Mutations at a nanobody interface with phosphoenolpyruvate guanylyltransferase

The nanobody covers a surface of the target, phosphoenolpyruvate guanylyltransferase from Chloroflexota, formed by a short strand, two helices and adjoining loops. The strand exposes backbone groups, one helix presents histidine and aspartate, and the other carries a hydrophobic patch bordered by charged residues. All structures and effects on binding described here are computed, and none has been tested experimentally.

Target sequence: MTIWAIVPVKPLRRGKSRLAERLTEDERAELNSLLLAHTLKTLKETPKIDEVLVVSRDPKALAIAHDLDARTIREDGSPHLNVALERATAVAKMYEAKSVLVLPADLPLISQADIEKLLSAANGSKRVVIITPDRHKNGTNALLTSPVGLIKYDYGEKSFGRHCELAQKAGARLKVCELPSIELDLDLPEDLELVAKEINFSFGDKKSLGL

Starting nanobody: QVQLVESGGGLVQPGGSLRLSCAASGFTISTNSRDRSGWFRQAPGQGLEAVAAINGRGTPTYYADSVKGRFTISRDNSKNTLYLQMNSLRAEDTAVYYCAAPEGIPGYPNAYIWYWGQGTLVTVSS

The predicted pose of the binder on its target:
Amino acid sequence: MTIWAIVPVKPLRRGKSRLAERLTEDERAELNSLLLAHTLKTLKETPKIDEVLVVSRDPKALAIAHDLDARTIREDGSPHLNVALERATAVAKMYEAKSVLVLPADLPLISQADIEKLLSAANGSKRVVIITPDRHKNGTNALLTSPVGLIKYDYGEKSFGRHCELAQKAGARLKVCELPSIELDLDLPEDLELVAKEINFSFGDKKSLGL
Amino acid sequence: QVQLVESGGGLVQPGGSLRLSCAASGFTISTNSRDRSGWFRQAPGQGLEAVAAINGRGTPTYYADSVKGRFTISRDNSKNTLYLQMNSLRAEDTAVYYCAAPEGIPGYPNAYIWYWGQGTLVTVSS
Repeated sequence: MTIWAIVPVKPLRRGKSRLAERLTEDERAELNSLLLAHTLKTLKETPKIDEVLVVSRDPKALAIAHDLDARTIREDGSPHLNVALERATAVAKMYEAKSVLVLPADLPLISQADIEKLLSAANGSKRVVIITPDRHKNGTNALLTSPVGLIKYDYGEKSFGRHCELAQKAGARLKVCELPSIELDLDLPEDLELVAKEINFSFGDKKSLGL
Repeated sequence: QVQLVESGGGLVQPGGSLRLSCAASGFTISTNSRDRSGWFRQAPGQGLEAVAAINGRGTPTYYADSVKGRFTISRDNSKNTLYLQMNSLRAEDTAVYYCAAPEGIPGYPNAYIWYWGQGTLVTVSS
């Protein structure tokens, strides 16, 4: 069974606004770069992941993906995440992928073992959706669909519930995998200590990390 | 400037034929046999569907079940262009058709940049 991982990546200089009191824009961009590299290395180390496809309009994010031997789609303009994922999934299907795992680039604690647990939850099912929410059970931090295109993407506010509804309407086996390492996206200043240890990020001494 | 430009869309009666072209400029479409380029379509209110794919050596590698036997993908590497010959057209073939193609990255045999065209409208109607 061929599994493609799709990693959508916002411009590296964007996001992490709650960290702006601790990190400069350049430091936030460096953090986002390290998180992307960590995610891609973890996926490339996972034997069951056959291909990694990064989707971004940011040339720097694409360069990181190329250095780590990942495939890329360059986006023009600022397409909605759901459109970008639909296009990336169509590419995976053109290569006859059987399953797609959608995973963001901001999960500092993700490991090969966690990805293997998520993939194993499919348990040979022919029509399956496996989902991990964010830590607030609001959004979607991992989404595996088999076969490719089984449900439409509906990312955004409350997407965890909407993706679960779509899976049920499609008559798919739905499995919610609550994996703390996948549920934890980097958002708050106290998360920085966890990131520094895991991905060798160095923060300049501009402020205490607040832990 | 890197782009893919589709042409050849239009209005056609059921049973008719159209030939779509997709010309790349600013990059060379990968000629590697491991790489695939292809045509996709999106009808109003529908998701994006993969229609046909071809490898860098010009061997077709995929057709959607709905188009098998009616559509033929081809490429001319000397013109840096993909083609889709559409025969025996049906109303359900009405969609915006997009091409997508990879540029290979020297020194990185598994790394690619994928580009998408702007789309060309095909309408099949009486």

Residues are numbered sequentially along each chain, without an antibody numbering scheme, and belong to the nanobody unless assigned to the target. Each mutant is made from and compared with the template, the best design up to that point.

(1) R34L+R36I+Y115W is predicted to weaken binding, and the starting design remains the template. In CDR1, isoleucine preserves the packing of R36 against target M94 and Y95 but cannot supply its salt bridge to target E96 or its side-chain hydrogen bond to the target M94 backbone. Position 34 stays peripheral. In CDR3, W115 only grazes target R74, against which tyrosine packed, and neighbouring W114 loses its backbone bonds to the target strand. Any of these losses could contribute.

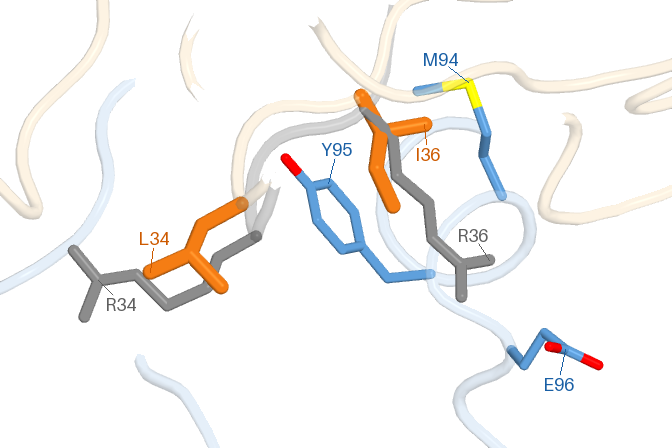
R36I and R34L near target M94, Y95 and E96, with old side chains in gray, new ones in orange and target residues in blue. These views use one predicted model apiece and draw its polar contacts as dashes; the text goes by what most predictions agree on, which may be fewer bonds.

(2) I105T leaves predicted binding essentially unchanged and is not retained. This CDR3 isoleucine rests against target H66, whereas the smaller, more polar threonine hardly reaches it, suggesting that the contact contributes little.

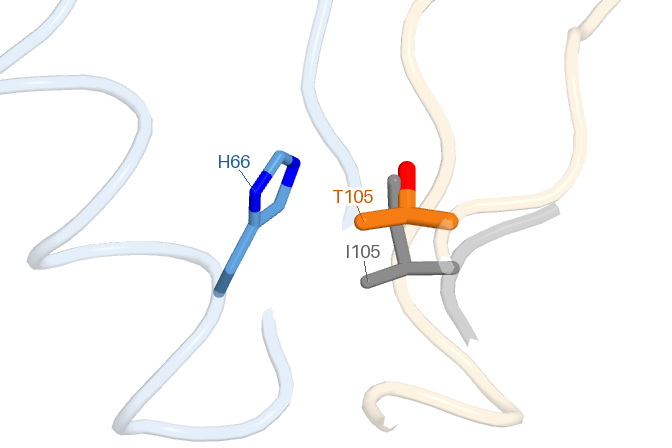
I105T beside target H66.

(3) Y62V+I105N+A111Y is predicted to be tolerated, without displacing the template. Position 62 in CDR2 remains marginal, and N105 gives up the contact with target H66. In CDR3, Y111 lies against that histidine as alanine did, while Y112 gains a hydrogen bond to target R71. The mutations may be individually neutral or may offset one another.

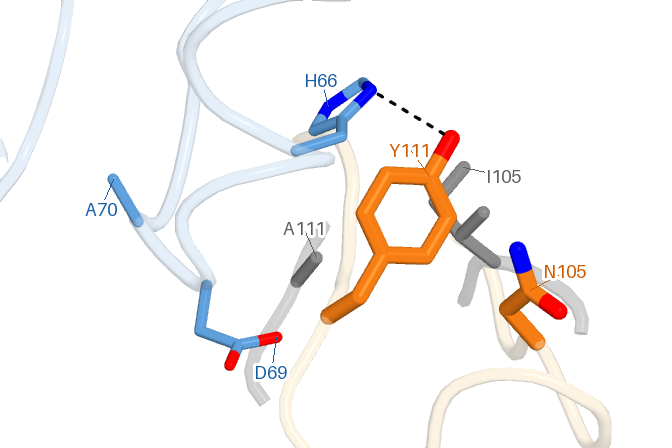
A111Y and I105N with target H66, D69 and A70.

(4) W114Y is expected to enhance affinity and becomes the template. This CDR3 residue pairs its backbone with target T72 and R74 and lays its side chain against target I73, V91, M94 and Y95. Tyrosine keeps these interactions, drops the packing against target T72 and adds a hydrogen bond to target Y95. The new bond or an easier fit of the smaller ring could explain the gain.

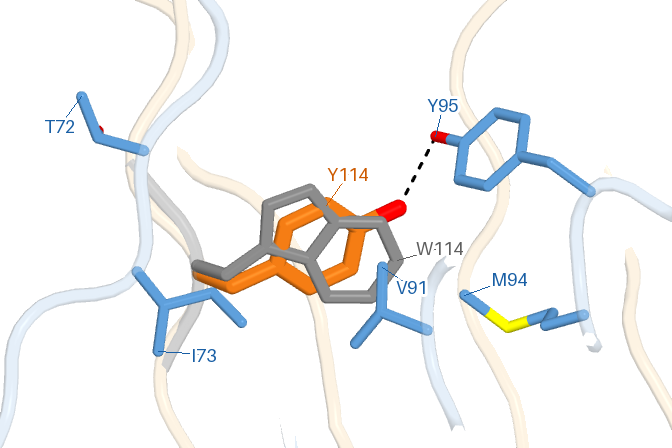
W114Y among target T72, I73, V91, M94 and Y95.

(5) With Y114I, predicted binding is improved, and the mutation is carried forward. Isoleucine preserves the backbone pairing and the packing against target I73 and V91, but gives up the contacts with target M94 and Y95, hydrogen bond included. That bond therefore seems dispensable, and a compact aliphatic group may suit the two aliphatic target residues. Contacts also shift nearby: Y108 and P109 replace N110 against target D69, and N110 bonds to target E51.

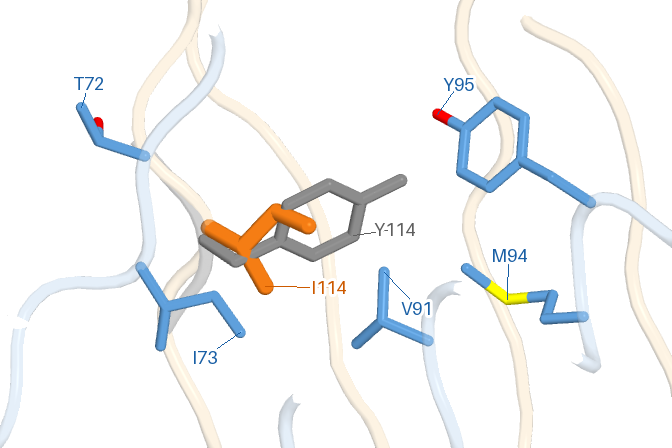
Y114I among target T72, I73, V91, M94 and Y95.

(6) I113N is predicted to be damaging and is set aside. This CDR3 position exchanges packing against target H66 for a hydrogen bond to target T72. N110 also moves from target E51 back to target D69, with which Y108 and P109 lose contact. The new polar bond plausibly fails to repay the loss of nonpolar contact and the cost of desolvating an amide.

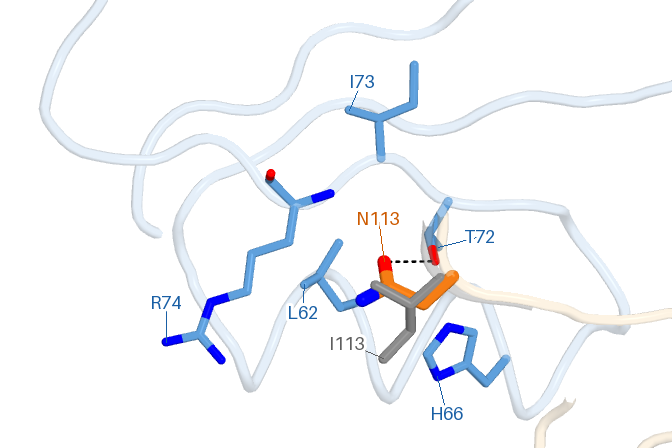
I113N with target L62, H66, T72, I73 and R74.

(7) R34Y has no appreciable effect on predicted binding, so the template stands. Either side chain only brushes target R71 and Y95, as befits a position at the rim. The hydrogen bond from Y112 to target R71 disappears at no evident cost.

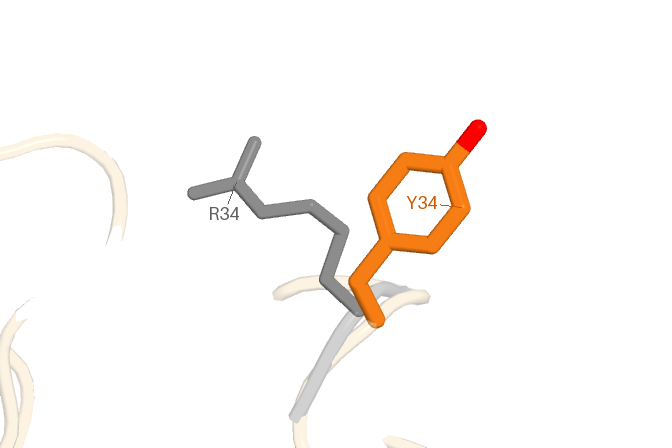
R34Y, with no target residue close enough to be drawn.

(8) A111L is expected to reduce affinity sharply, and alanine is kept. Leucine still contacts target H66 and D69 and also reaches target A70, but the backbone hydrogen bond from position 111 to target D69 is lost. Y108 separates from target H66 and D67, although D35 gains a salt bridge to target R71. Branched leucine may disturb the seating of the loop. Size alone is an incomplete explanation, since tyrosine is tolerated here in the different background of mutant 3.

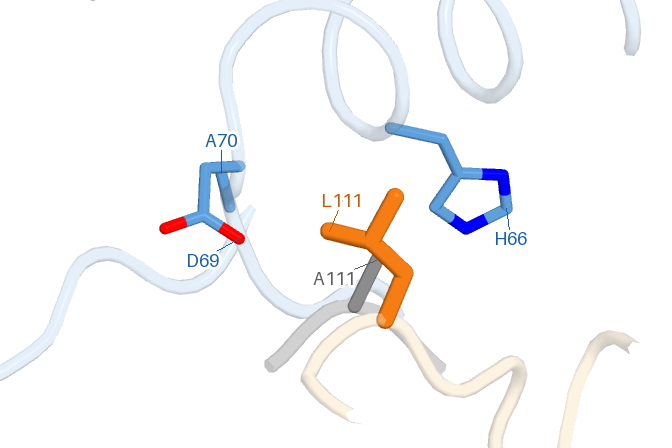
A111L beside target H66, D69 and A70.

(9) I105L scores below the template and is dropped. Both isomers pack against target H66, so the direct contact does not explain the result. With leucine, Y108 loses packing against target D67 and D69, and N110 replaces P109 against the latter. Because threonine is tolerated here, an indirect effect of leucine's shape on the loop seems likelier than a need for isoleucine itself.

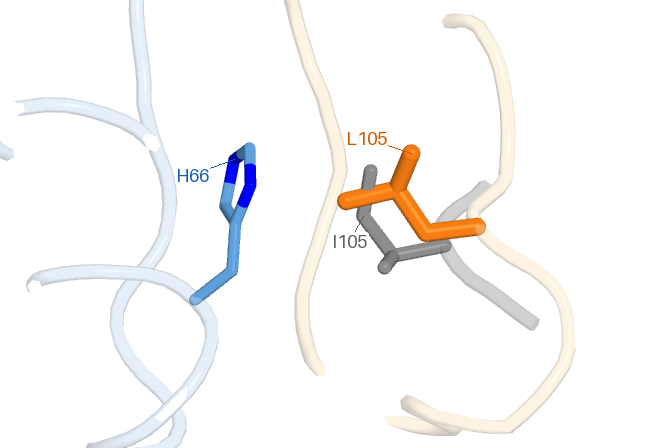
I105L beside target H66.

(10) N32Y+Y112N+I114Y is predicted to strengthen binding, and all three mutations enter the template. Position 32 in CDR1 has no persistent target contact before or after. In CDR3, N112 keeps the backbone bonds to target H66 and T72 and the packing against target R71, but loses tyrosine's side-chain bonds to target R71 and Y95. Y114 regains its contacts with target M94 and Y95. Elsewhere, target R71 gains a salt bridge from D35 and a backbone hydrogen bond from R34, and Y62 settles against target M94. A smaller residue at 112 may make room for CDR1 and Y114, which would reconcile this result with mutant 5, but no single mutation can be credited.

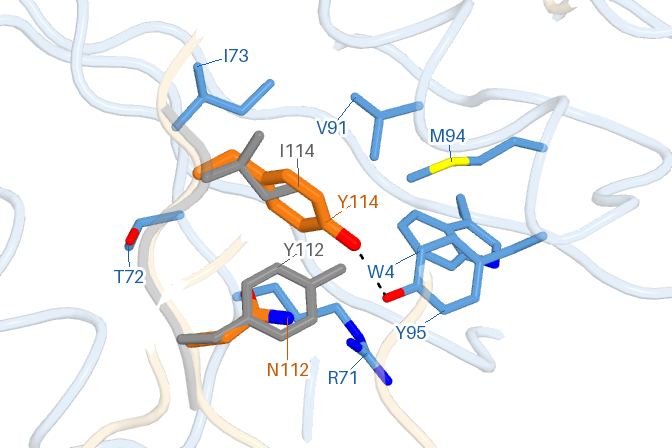
Y112N and I114Y with target W4, R71, T72, I73, V91, M94 and Y95.

(11) Y108R scores about level with the template and is not adopted. Tyrosine at this CDR3 position packs against target H66 and D67 and hydrogen bonds to the latter. Arginine forms salt bridges with target D67 and D69 and bonds to the target H66 backbone. Its charge suits this acidic edge, but N110 loses its hold on target D69, possibly cancelling the benefit.

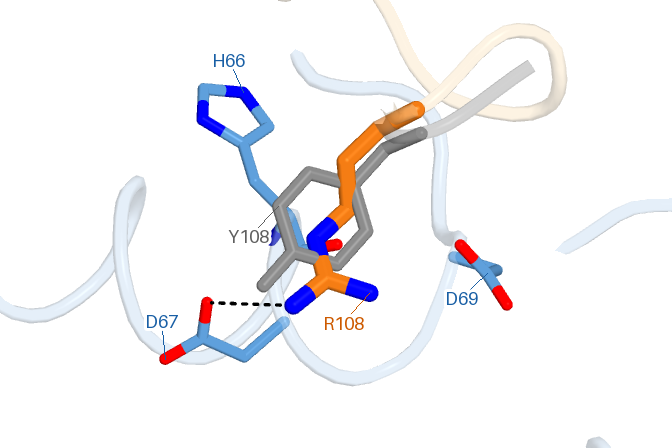
Y108R with target H66, D67 and D69.

(12) Y62F is predicted to be neutral, and tyrosine stays. Both rings lie against target M94 and E96, so the hydroxyl appears to add little.

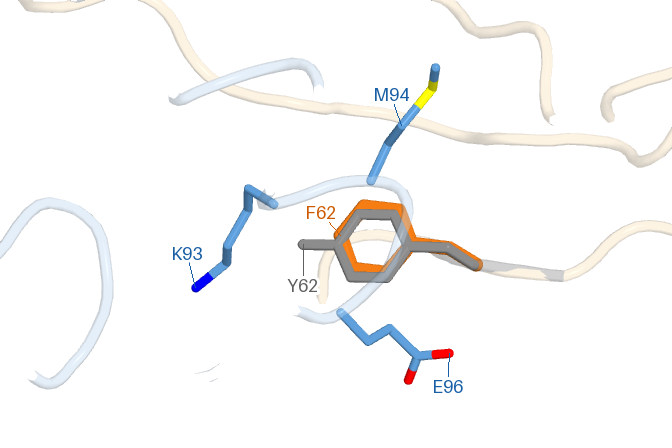
Y62F near target K93, M94 and E96.

(13) For Y108K, predicted binding is about the same, and the template is unchanged. Lysine trades tyrosine's contacts with target H66 and D67 for a salt bridge to target D69, from which N110 again disengages. As with arginine, the charge seems to replace existing interactions without a net gain.

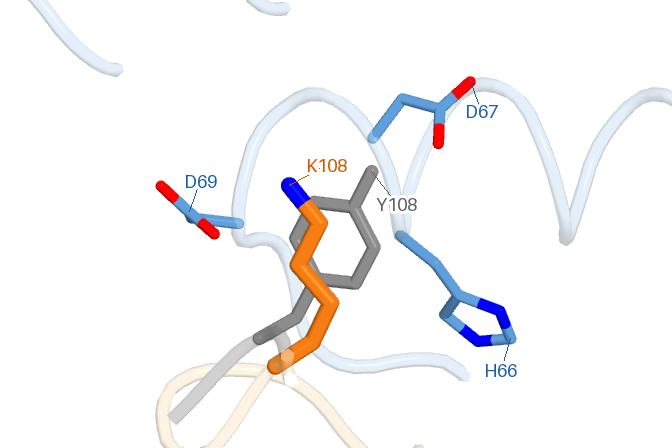
Y108K with target H66, D67 and D69.

(14) P109S is predicted to be tolerated but is not carried forward. This CDR3 proline makes only glancing contact with target D69, whereas serine forms a backbone hydrogen bond to it. The loss of the Y108 bond to target D67 and of I113 packing against target R74 may balance that gain.

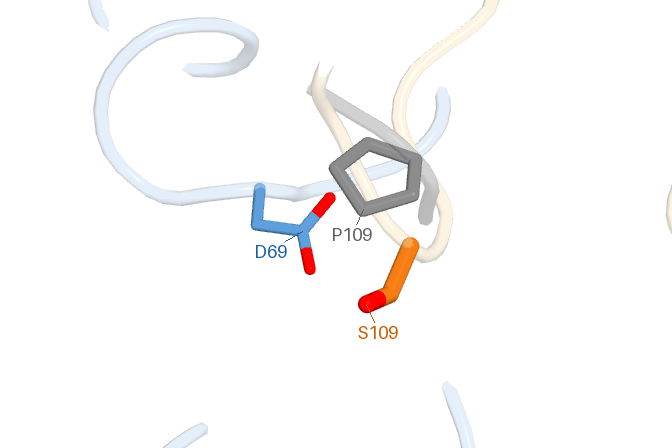
P109S beside target D69.

(15) R34W is expected to leave affinity much as it is, and arginine is retained. Tryptophan removes a positive charge close to target R71 while preserving the backbone bond to it, but N110 and A111 lose hydrogen bonds to target D69. Any relief of repulsion is presumably small or offset.

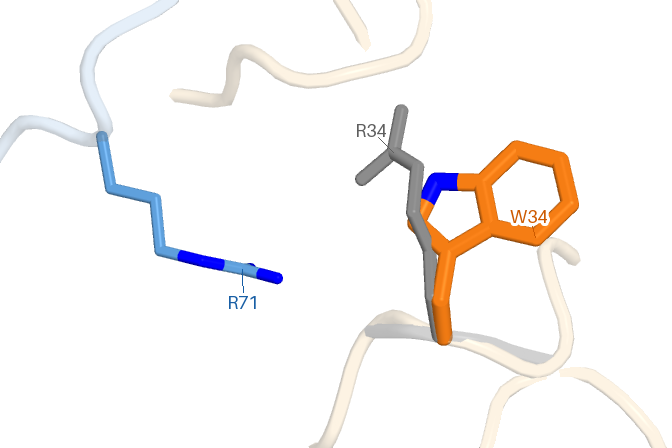
R34W beside target R71.

The best design overall is mutant 10, whose predicted binding is far better than that of the start and whose interface is modelled with confidence. It differs from the start by N32Y+Y112N+W114Y.

Final nanobody: QVQLVESGGGLVQPGGSLRLSCAASGFTISTYSRDRSGWFRQAPGQGLEAVAAINGRGTPTYYADSVKGRFTISRDNSKNTLYLQMNSLRAEDTAVYYCAAPEGIPGYPNANIYYWGQGTLVTVSS

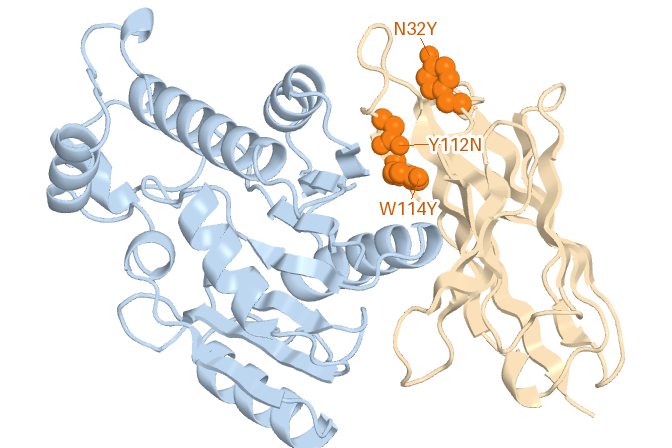
The final complex, with the target in pale blue, the nanobody in pale orange and side chains that differ from the start as orange spheres.

The predictions favor a binder whose CDR3 backbone pairs with target T72 and R74 through positions 112 and 114. At 114 they prefer a side chain smaller than tryptophan that still covers target I73 and V91: isoleucine in the direct comparison, or tyrosine in company with Y32 and N112. Nonpolar I113 and small A111 suit the surface around target H66. In CDR1, D35 and R36 complement the charges of target R71 and E96. Hydrophobic framework residues F40, L48 and W116 cover the helix bearing target A90, V91 and M94, although no mutant probes them.

Positions 34, 62, 108 and 109 accept the single substitutions tried without predicted gain, even when salt bridges are added. The predictions argue against leucine at 105 and especially at 111, asparagine at 113, and the combination R34L+R36I+Y115W. On this surface, they favor keeping the strand pairing and nonpolar packing intact over adding isolated contacts at the rim.